Side-Chain Substitutions in a Minibinder for an ABM Domain-Containing Protein

A histidine lies at the end of a loop, just before a largely hydrophobic strand, in the target studied here, an ABM domain-containing protein from Dothideomycetes. The sequence used may be only one domain of the protein.

Target sequence: MTSQIPIMFTLPPSNRHELILLDVEKPSLKALNKQLTATIASSPNCEEFMAKHKAADTPKEQILELKVHWSSAGRDRKVWPEYTIVTEANFPAILEVLSKGDAKDVLEVKVGKEE

Starting sequence of the 94-residue helical binder: SDAMIIKLFRVALKVFRARLERHLEEAGSERDRRDLRDFIREVDRILRTPKTVEEHERGFRELYEALRARGFRELAEELRSIYRAILRIKRALQ

That histidine is target His17. All structures were modeled, and their consequences for binding are estimates that no experiment has checked. Every substitution was made in the binder, and each mutant was built on and compared with the template, the best design up to that point. The starting design could not be placed reliably on the target.

1. Lys14Gly removed a long, positively charged side chain from helix 1. With no dependable starting pose, the lysine had no assignable contacts. The substitution was predicted to be advantageous, and the mutant became the template. The binder now adopted a defined position, with Gly14 grazing target Lys104. Removing repulsion between the two lysines may have allowed this approach.

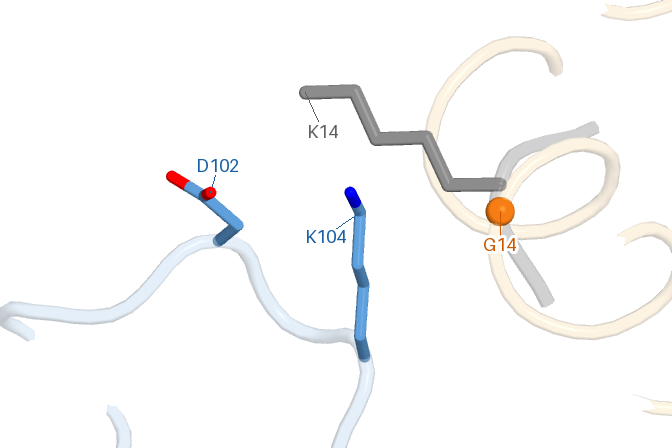
Lys14Gly near target Asp102 and Lys104, with the old side chain in gray, the new one in orange and target residues in blue. In every panel, a dashed line is a polar contact in that particular model; the text counts only contacts that most of the models share.

2. Met4Gln, Lys7Tyr and Leu8Ile were combined in helix 1. Met4 had lightly touched target Gln4, Pro6 and Leu21, Lys7 had rested on Pro6, and Leu8 had lain against Pro6 and Leu19. The mutant came out far behind in the prediction and had no reliable pose. Added polarity, a bulky ring or branching near the backbone could each have disturbed this mostly nonpolar patch, but their effects were not separated.

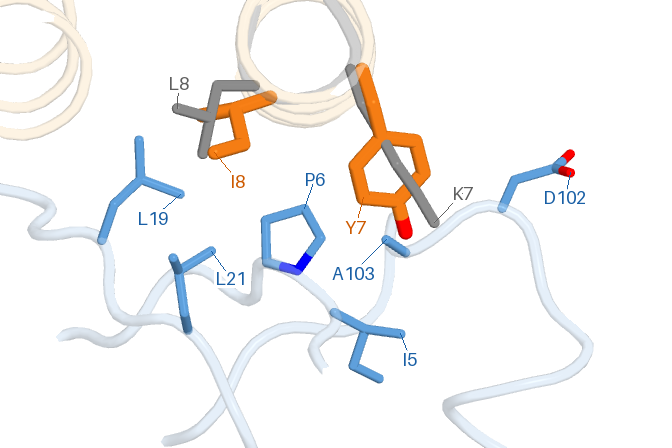
Lys7Tyr and Leu8Ile overlaid on the template's pose, near target Pro6, Leu19 and Leu21.

3. Arg84Ser shortened a helix 4 residue that had leaned on target Pro44 and hydrogen-bonded to Asn45. The mutant was inferior by the score, and its position on the target became uncertain. Serine probably lacked the reach to replace either interaction with this target helix.

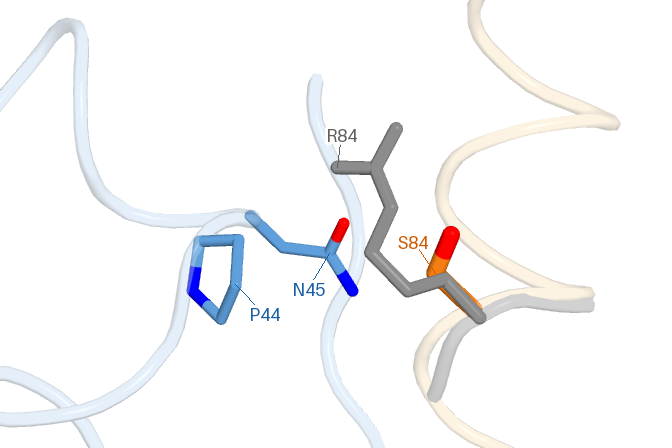
Arg84Ser beside target Pro44 and Asn45.

4. Leu8Ala was accompanied by His56Tyr in helix 3 and Leu75Val in helix 4. Of the original residues, only Leu8 had steadily touched the target, at Pro6 and Leu19. The mutant came out ahead in the prediction, and all three substitutions were carried forward. Ala8 still met Pro6, while Tyr56 and Val75 made no lasting contact. Binder Met4 settled against target Gln4, Pro6 and Leu21, although binder Val11 lost its packing on Pro6. A smaller residue 8 may have let the start of helix 1 sit closer, though this mutant did not isolate it.

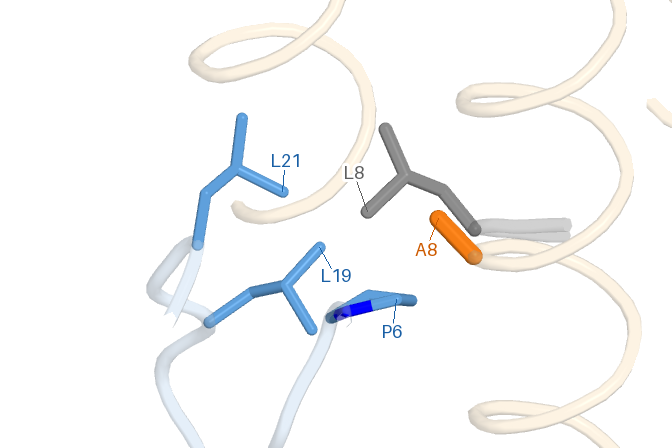
Leu8Ala with target Pro6, Leu19 and Leu21.

5. Gly14Ala added a methyl group where glycine had just reached target Lys104. The substitution was predicted to be damaging and was dropped. Ala14 made fuller contact with Lys104, but binder Ala8 lost its packing on target Pro6. A local gain may have been offset farther along the helix, although the contacts did not show why.

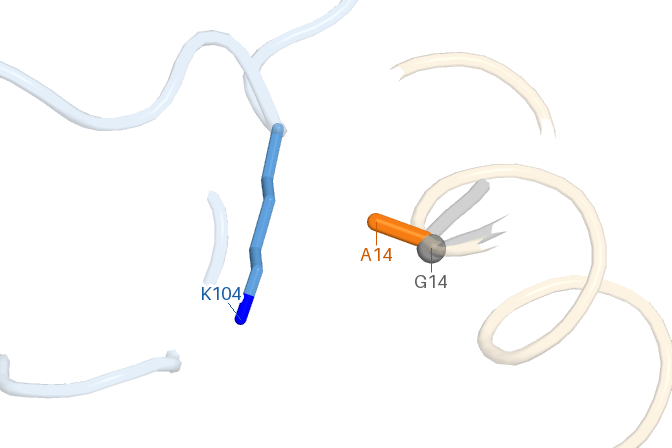
Gly14Ala next to target Lys104.

6. Lys7Ala and Ala18Gly in helix 1 were joined by Glu77Ala in helix 4. Lys7 had lain on target Pro6, Glu77 had brushed Arg16, and Ala18 had made no steady contact. By the score, this mutant was inferior. The new residues had the same partners as the old, so the contacts left the result unexplained. A smaller surface against Pro6, a less stable helix and the loss of a negative charge near Arg16 were all possible causes.

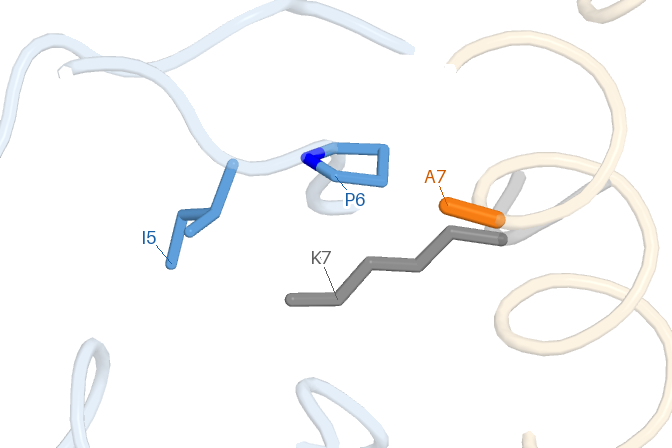
Lys7Ala near target Ile5 and Pro6.

7. Ala8Arg, Gly14Ala and Arg19His all altered helix 1. Ala8 had rested on target Pro6, Gly14 had skimmed Lys104, and Arg19 had lain against His17. The combination was predicted to be severely damaging, and no dependable pose remained. A large, charged arginine seemed ill suited to the nonpolar surface around Pro6. However, Gly14Ala had already been unfavorable alone, and the shorter residue 19 could also have contributed.

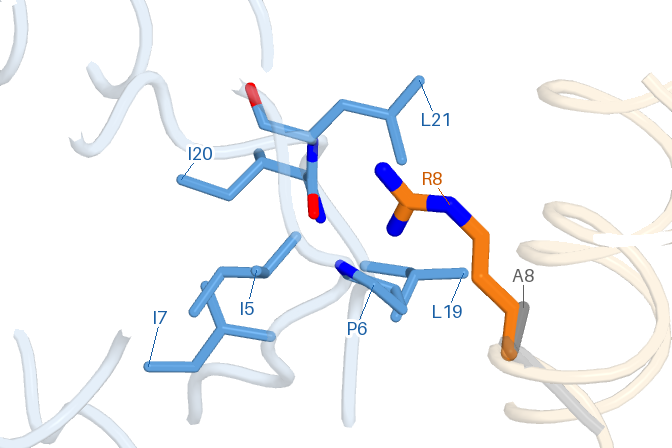
Ala8Arg overlaid on the template's pose, near target Pro6, Leu19 and Leu21.

8. Ala12Gly removed a helix 1 methyl group that had been in marginal contact with target Met8. The mutant was superior by the score and became the template. Gly12 remained at the edge of Met8, and binder Ala8 lost its packing on target Pro6. The gains appeared on helix 4, where Glu74 hydrogen-bonded to target Asn15, and Ser81 lay against Arg16 and hydrogen-bonded to the backbone of His17. Although glycine usually weakens a helix, the space it freed may have let the binder settle toward this loop.

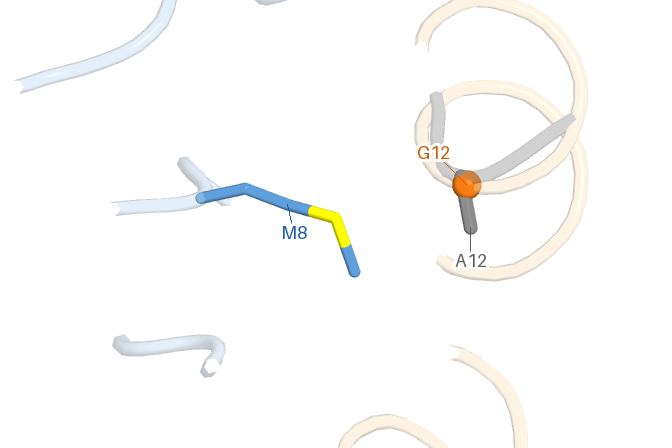
Ala12Gly beside target Met8.

9. Leu36Phe and Ile40Arg in helix 2 were combined with Leu79Phe and Ile86Ala in helix 4. Ile86 had grazed target Leu19, and the others had no steady target partner. This set was predicted to be advantageous and was kept whole. Ala86 still grazed Leu19, and the other new residues stayed out of the interface. Binder Val15 moved from target His17 to Lys104, and binder Glu78 came against His17, while binder Ser81 lost a hydrogen bond to Asn45. Repacking within the binder may have adjusted its helices, but no single substitution could be credited.

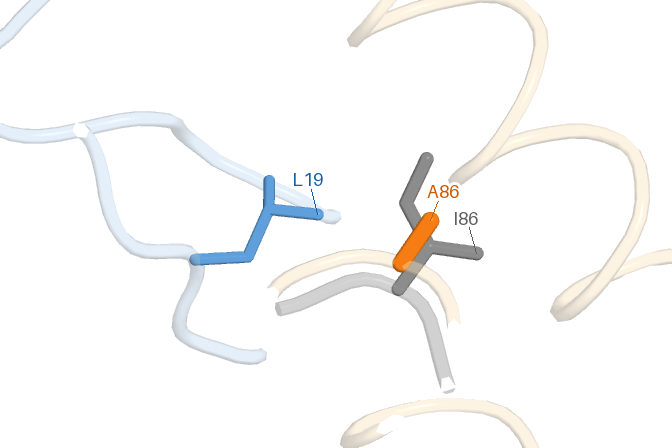
Ile86Ala near target Leu19.

10. Lys7Ala was tried with Arg22Glu in helix 1 and Asp35Asn in helix 2. Lys7 had rested on target Pro6, whereas the other two had no persistent target contact. In the prediction, the mutant came out behind. Ala7 still touched Pro6, and Glu22 and Asn35 found no partners, so the contacts offered no explanation. Both mutants containing Lys7Ala had now fallen short, which suggested a role for the lysine without isolating it.

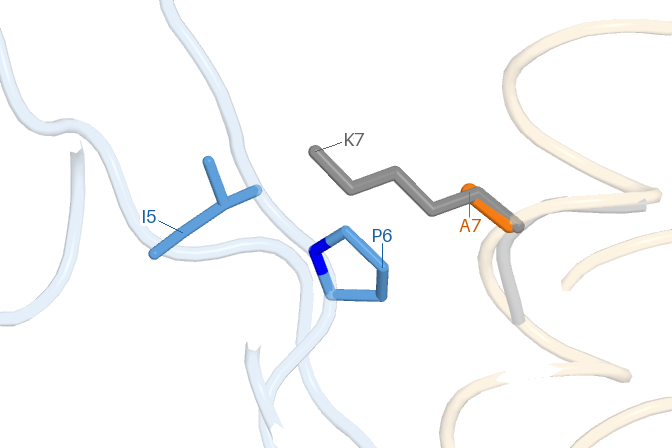
Lys7Ala with target Ile5 and Pro6.

11. Gly14Phe put an aromatic ring where glycine had made only glancing contact with target Lys104. The substitution was predicted to be tolerated, scoring about level with the template, which was retained. Phe14 lay against Lys104, while binder Val15 lost its packing on that residue. The position evidently had room for a large side chain, but the ring seemed merely to exchange one contact for another.

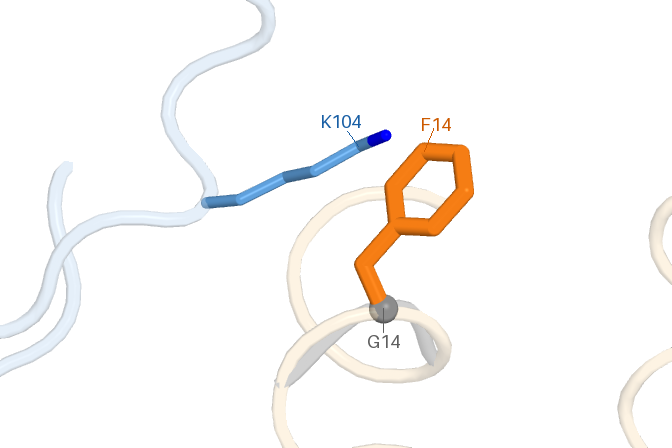
Gly14Phe beside target Lys104.

12. Gly12Ser introduced a small polar side chain where glycine had bordered target Met8. The mutant was far inferior by the score. Ser12 lightly touched Met8 and Leu19, but binder Val15 and Arg19 lost their packing on target Lys104 and His17, respectively, and binder Glu74 lost its salt bridge with Arg16. Together with the earlier preference for glycine over alanine, this suggested that even a small side chain here disturbed the seating of both helices.

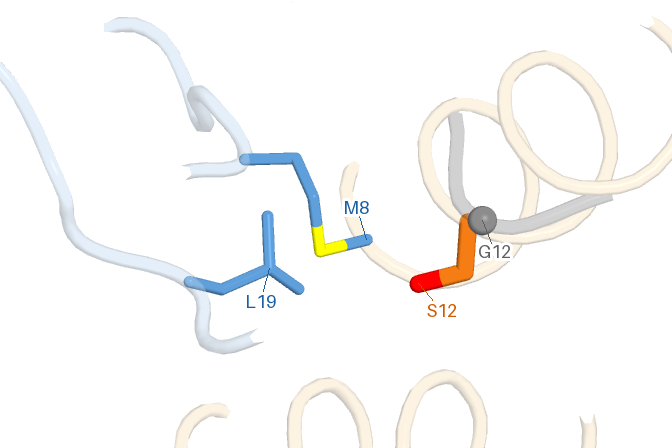
Gly12Ser with target Met8 and Leu19.

13. Glu74Arg, Glu78Arg, Ala86Pro and Arg88Met all fell in helix 4. Glu74 had formed a hydrogen bond with target Asn15 and a salt bridge with Arg16, and Glu78 had lain against Asn15 and His17. Ala86 had brushed Leu19, and Arg88 had brushed Glu18, Leu19 and Thr39. The mutant came out far behind in the prediction and could not be placed reliably. The charge reversals probably made Arg16 a repulsive neighbor, and proline tends to break a helix, but the contributions could not be separated.

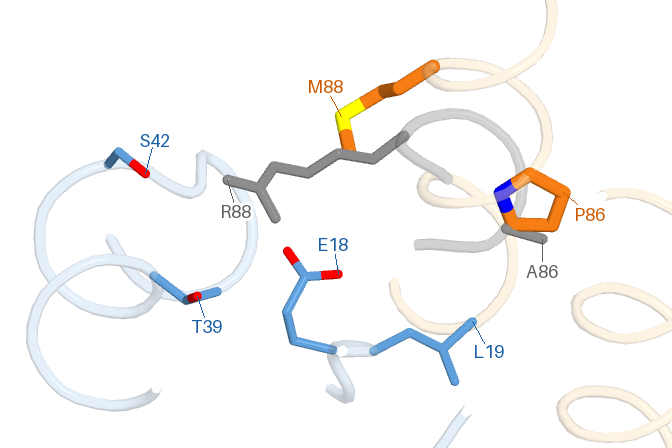
Arg88Met and Ala86Pro overlaid on the template's pose, near target Glu18, Leu19, Thr39 and Ser42.

14. Gly14Ser placed a hydroxyl group at the position that had skimmed target Lys104. By the score, the mutant was about equal to the template, so glycine stayed. Ser14 made fuller contact with Lys104 without evident benefit. Since phenylalanine had also been tolerated, size alone was unlikely to explain the result for alanine on an earlier template.

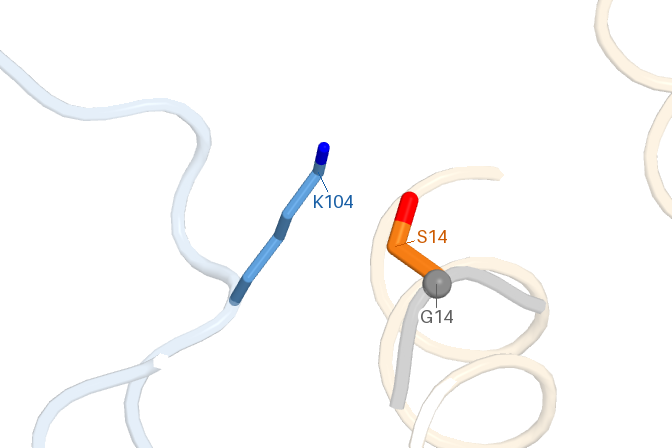
Gly14Ser near target Lys104.

15. Ile82Leu exchanged a helix 4 residue for its isomer. The isoleucine had been seated against target Met8 and His17. The substitution was predicted to be strongly damaging. Leu82 kept both partners, but binder Glu78 lost its packing on target His17, as did binder Met4 on target Thr2. Because the two side chains are alike in size and hydrophobicity, their different branching probably shifted the fit.

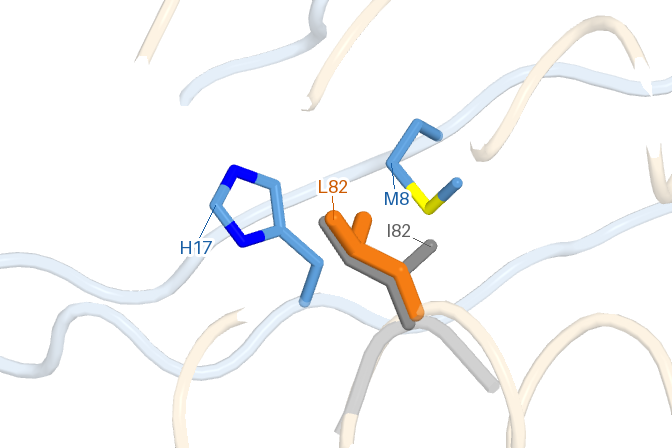
Ile82Leu with target Met8 and His17.

16. Glu77Tyr, Arg84Asp and Ala85Ile were made together in helix 4. Glu77 had lightly touched target Arg16, Arg84 now only brushed Pro44 and Asn45, and Ala85 had sat against Glu18 and Leu19. The mutant proved far inferior by the score and lacked a dependable pose. Isoleucine may have crowded the target strand where alanine had fitted, although the charge changes at positions 77 and 84 could also have been responsible.

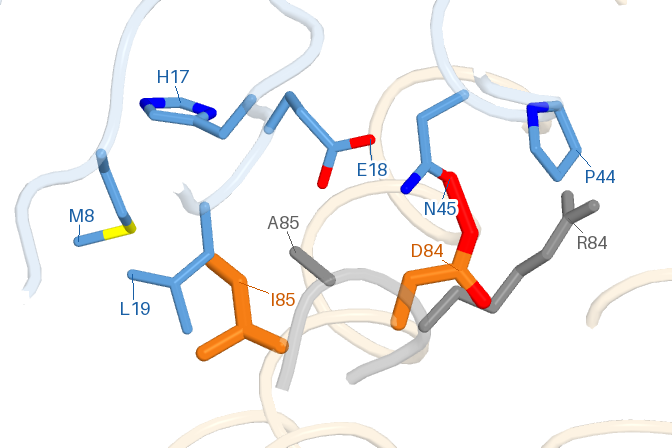
Ala85Ile and Arg84Asp overlaid on the template's pose, near target Glu18, Leu19, Pro44 and Asn45.

17. Ala8Leu restored the starting residue in helix 1, where alanine was now only lightly touching target Pro6 and Leu19. The reversion came out behind in the prediction. Leu8 lay against Pro6, but binder Met4 lost its packing on target Thr2, Gln4 and Pro6. This single substitution supported the earlier inference that a small residue 8 let Met4 reach the target.

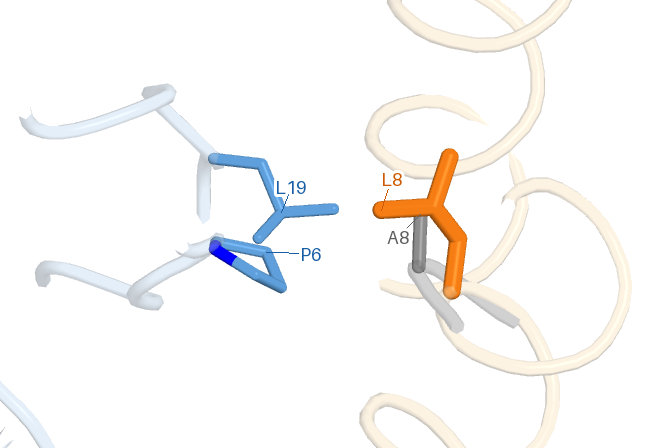
Ala8Leu beside target Pro6 and Leu19.

18. Leu93Phe enlarged a residue at the end of helix 4 that had rested on target Leu21. The substitution was predicted to be severely damaging, leaving the binder's position uncertain. A flat, rigid ring probably could not reproduce the fit between the two leucines.

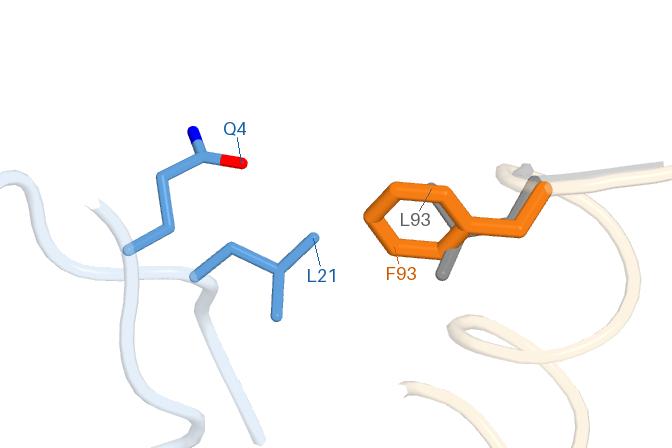
Leu93Phe overlaid on the template's pose, near target Gln4 and Leu21.

The best design was mutant 9, which had a confidently modeled interface and was far superior to the start by the score. It carried Leu8Ala, Ala12Gly, Lys14Gly, Leu36Phe, Ile40Arg, His56Tyr, Leu75Val, Leu79Phe and Ile86Ala.

Final sequence: SDAMIIKAFRVGLGVFRARLERHLEEAGSERDRRDFRDFRREVDRILRTPKTVEEYERGFRELYEALRARGFREVAEEFRSIYRAALRIKRALQ

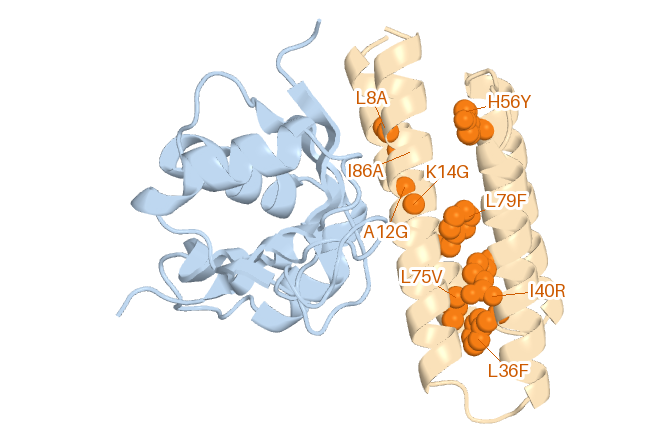
The final complex, with the target in pale blue, the binder in pale orange and the side chains that differ from the start as orange spheres.

The predictions favored a binder that laid helices 1 and 4 against the target's strands and neighboring loops. On helix 1, Met4 covered target Thr2, Gln4, Pro6 and Leu21, and Lys7 rested on Pro6. Val11 met target Ala103, Val15 met Met8, Lys104 and Val106, and Arg19 lay on His17. Among these residues, the predictions preferred alanine at binder position 8 and glycine at 12. Position 14 accepted glycine, serine or phenylalanine, while lysine and, on an earlier template, alanine fared worse.

On helix 4, polar side chains served the target's loop. Glu74 paired with target Asn15 and Arg16, Glu78 lay against Asn15 and His17, and Ser81 hydrogen-bonded to the His17 backbone and, through its own backbone, to Asn45. Aliphatic side chains followed, with Ile82 on target Met8 and His17, Ala85 on Glu18 and Leu19, Ile89 on Leu19 and Leu21, and Leu93 on Leu21. Several of these positions were never varied alone, so their roles rested on modeled contacts.

The predictions argued against leucine at binder position 8 or 82, a side chain at 12, serine in place of Arg84 and phenylalanine at 93. Less directly, they discouraged positive charge facing target Arg16 and proline within helix 4. Overall, they favored closely fitted nonpolar side chains on the target's strands, an acidic partner for Arg16, and small residues where the binder needed room to approach.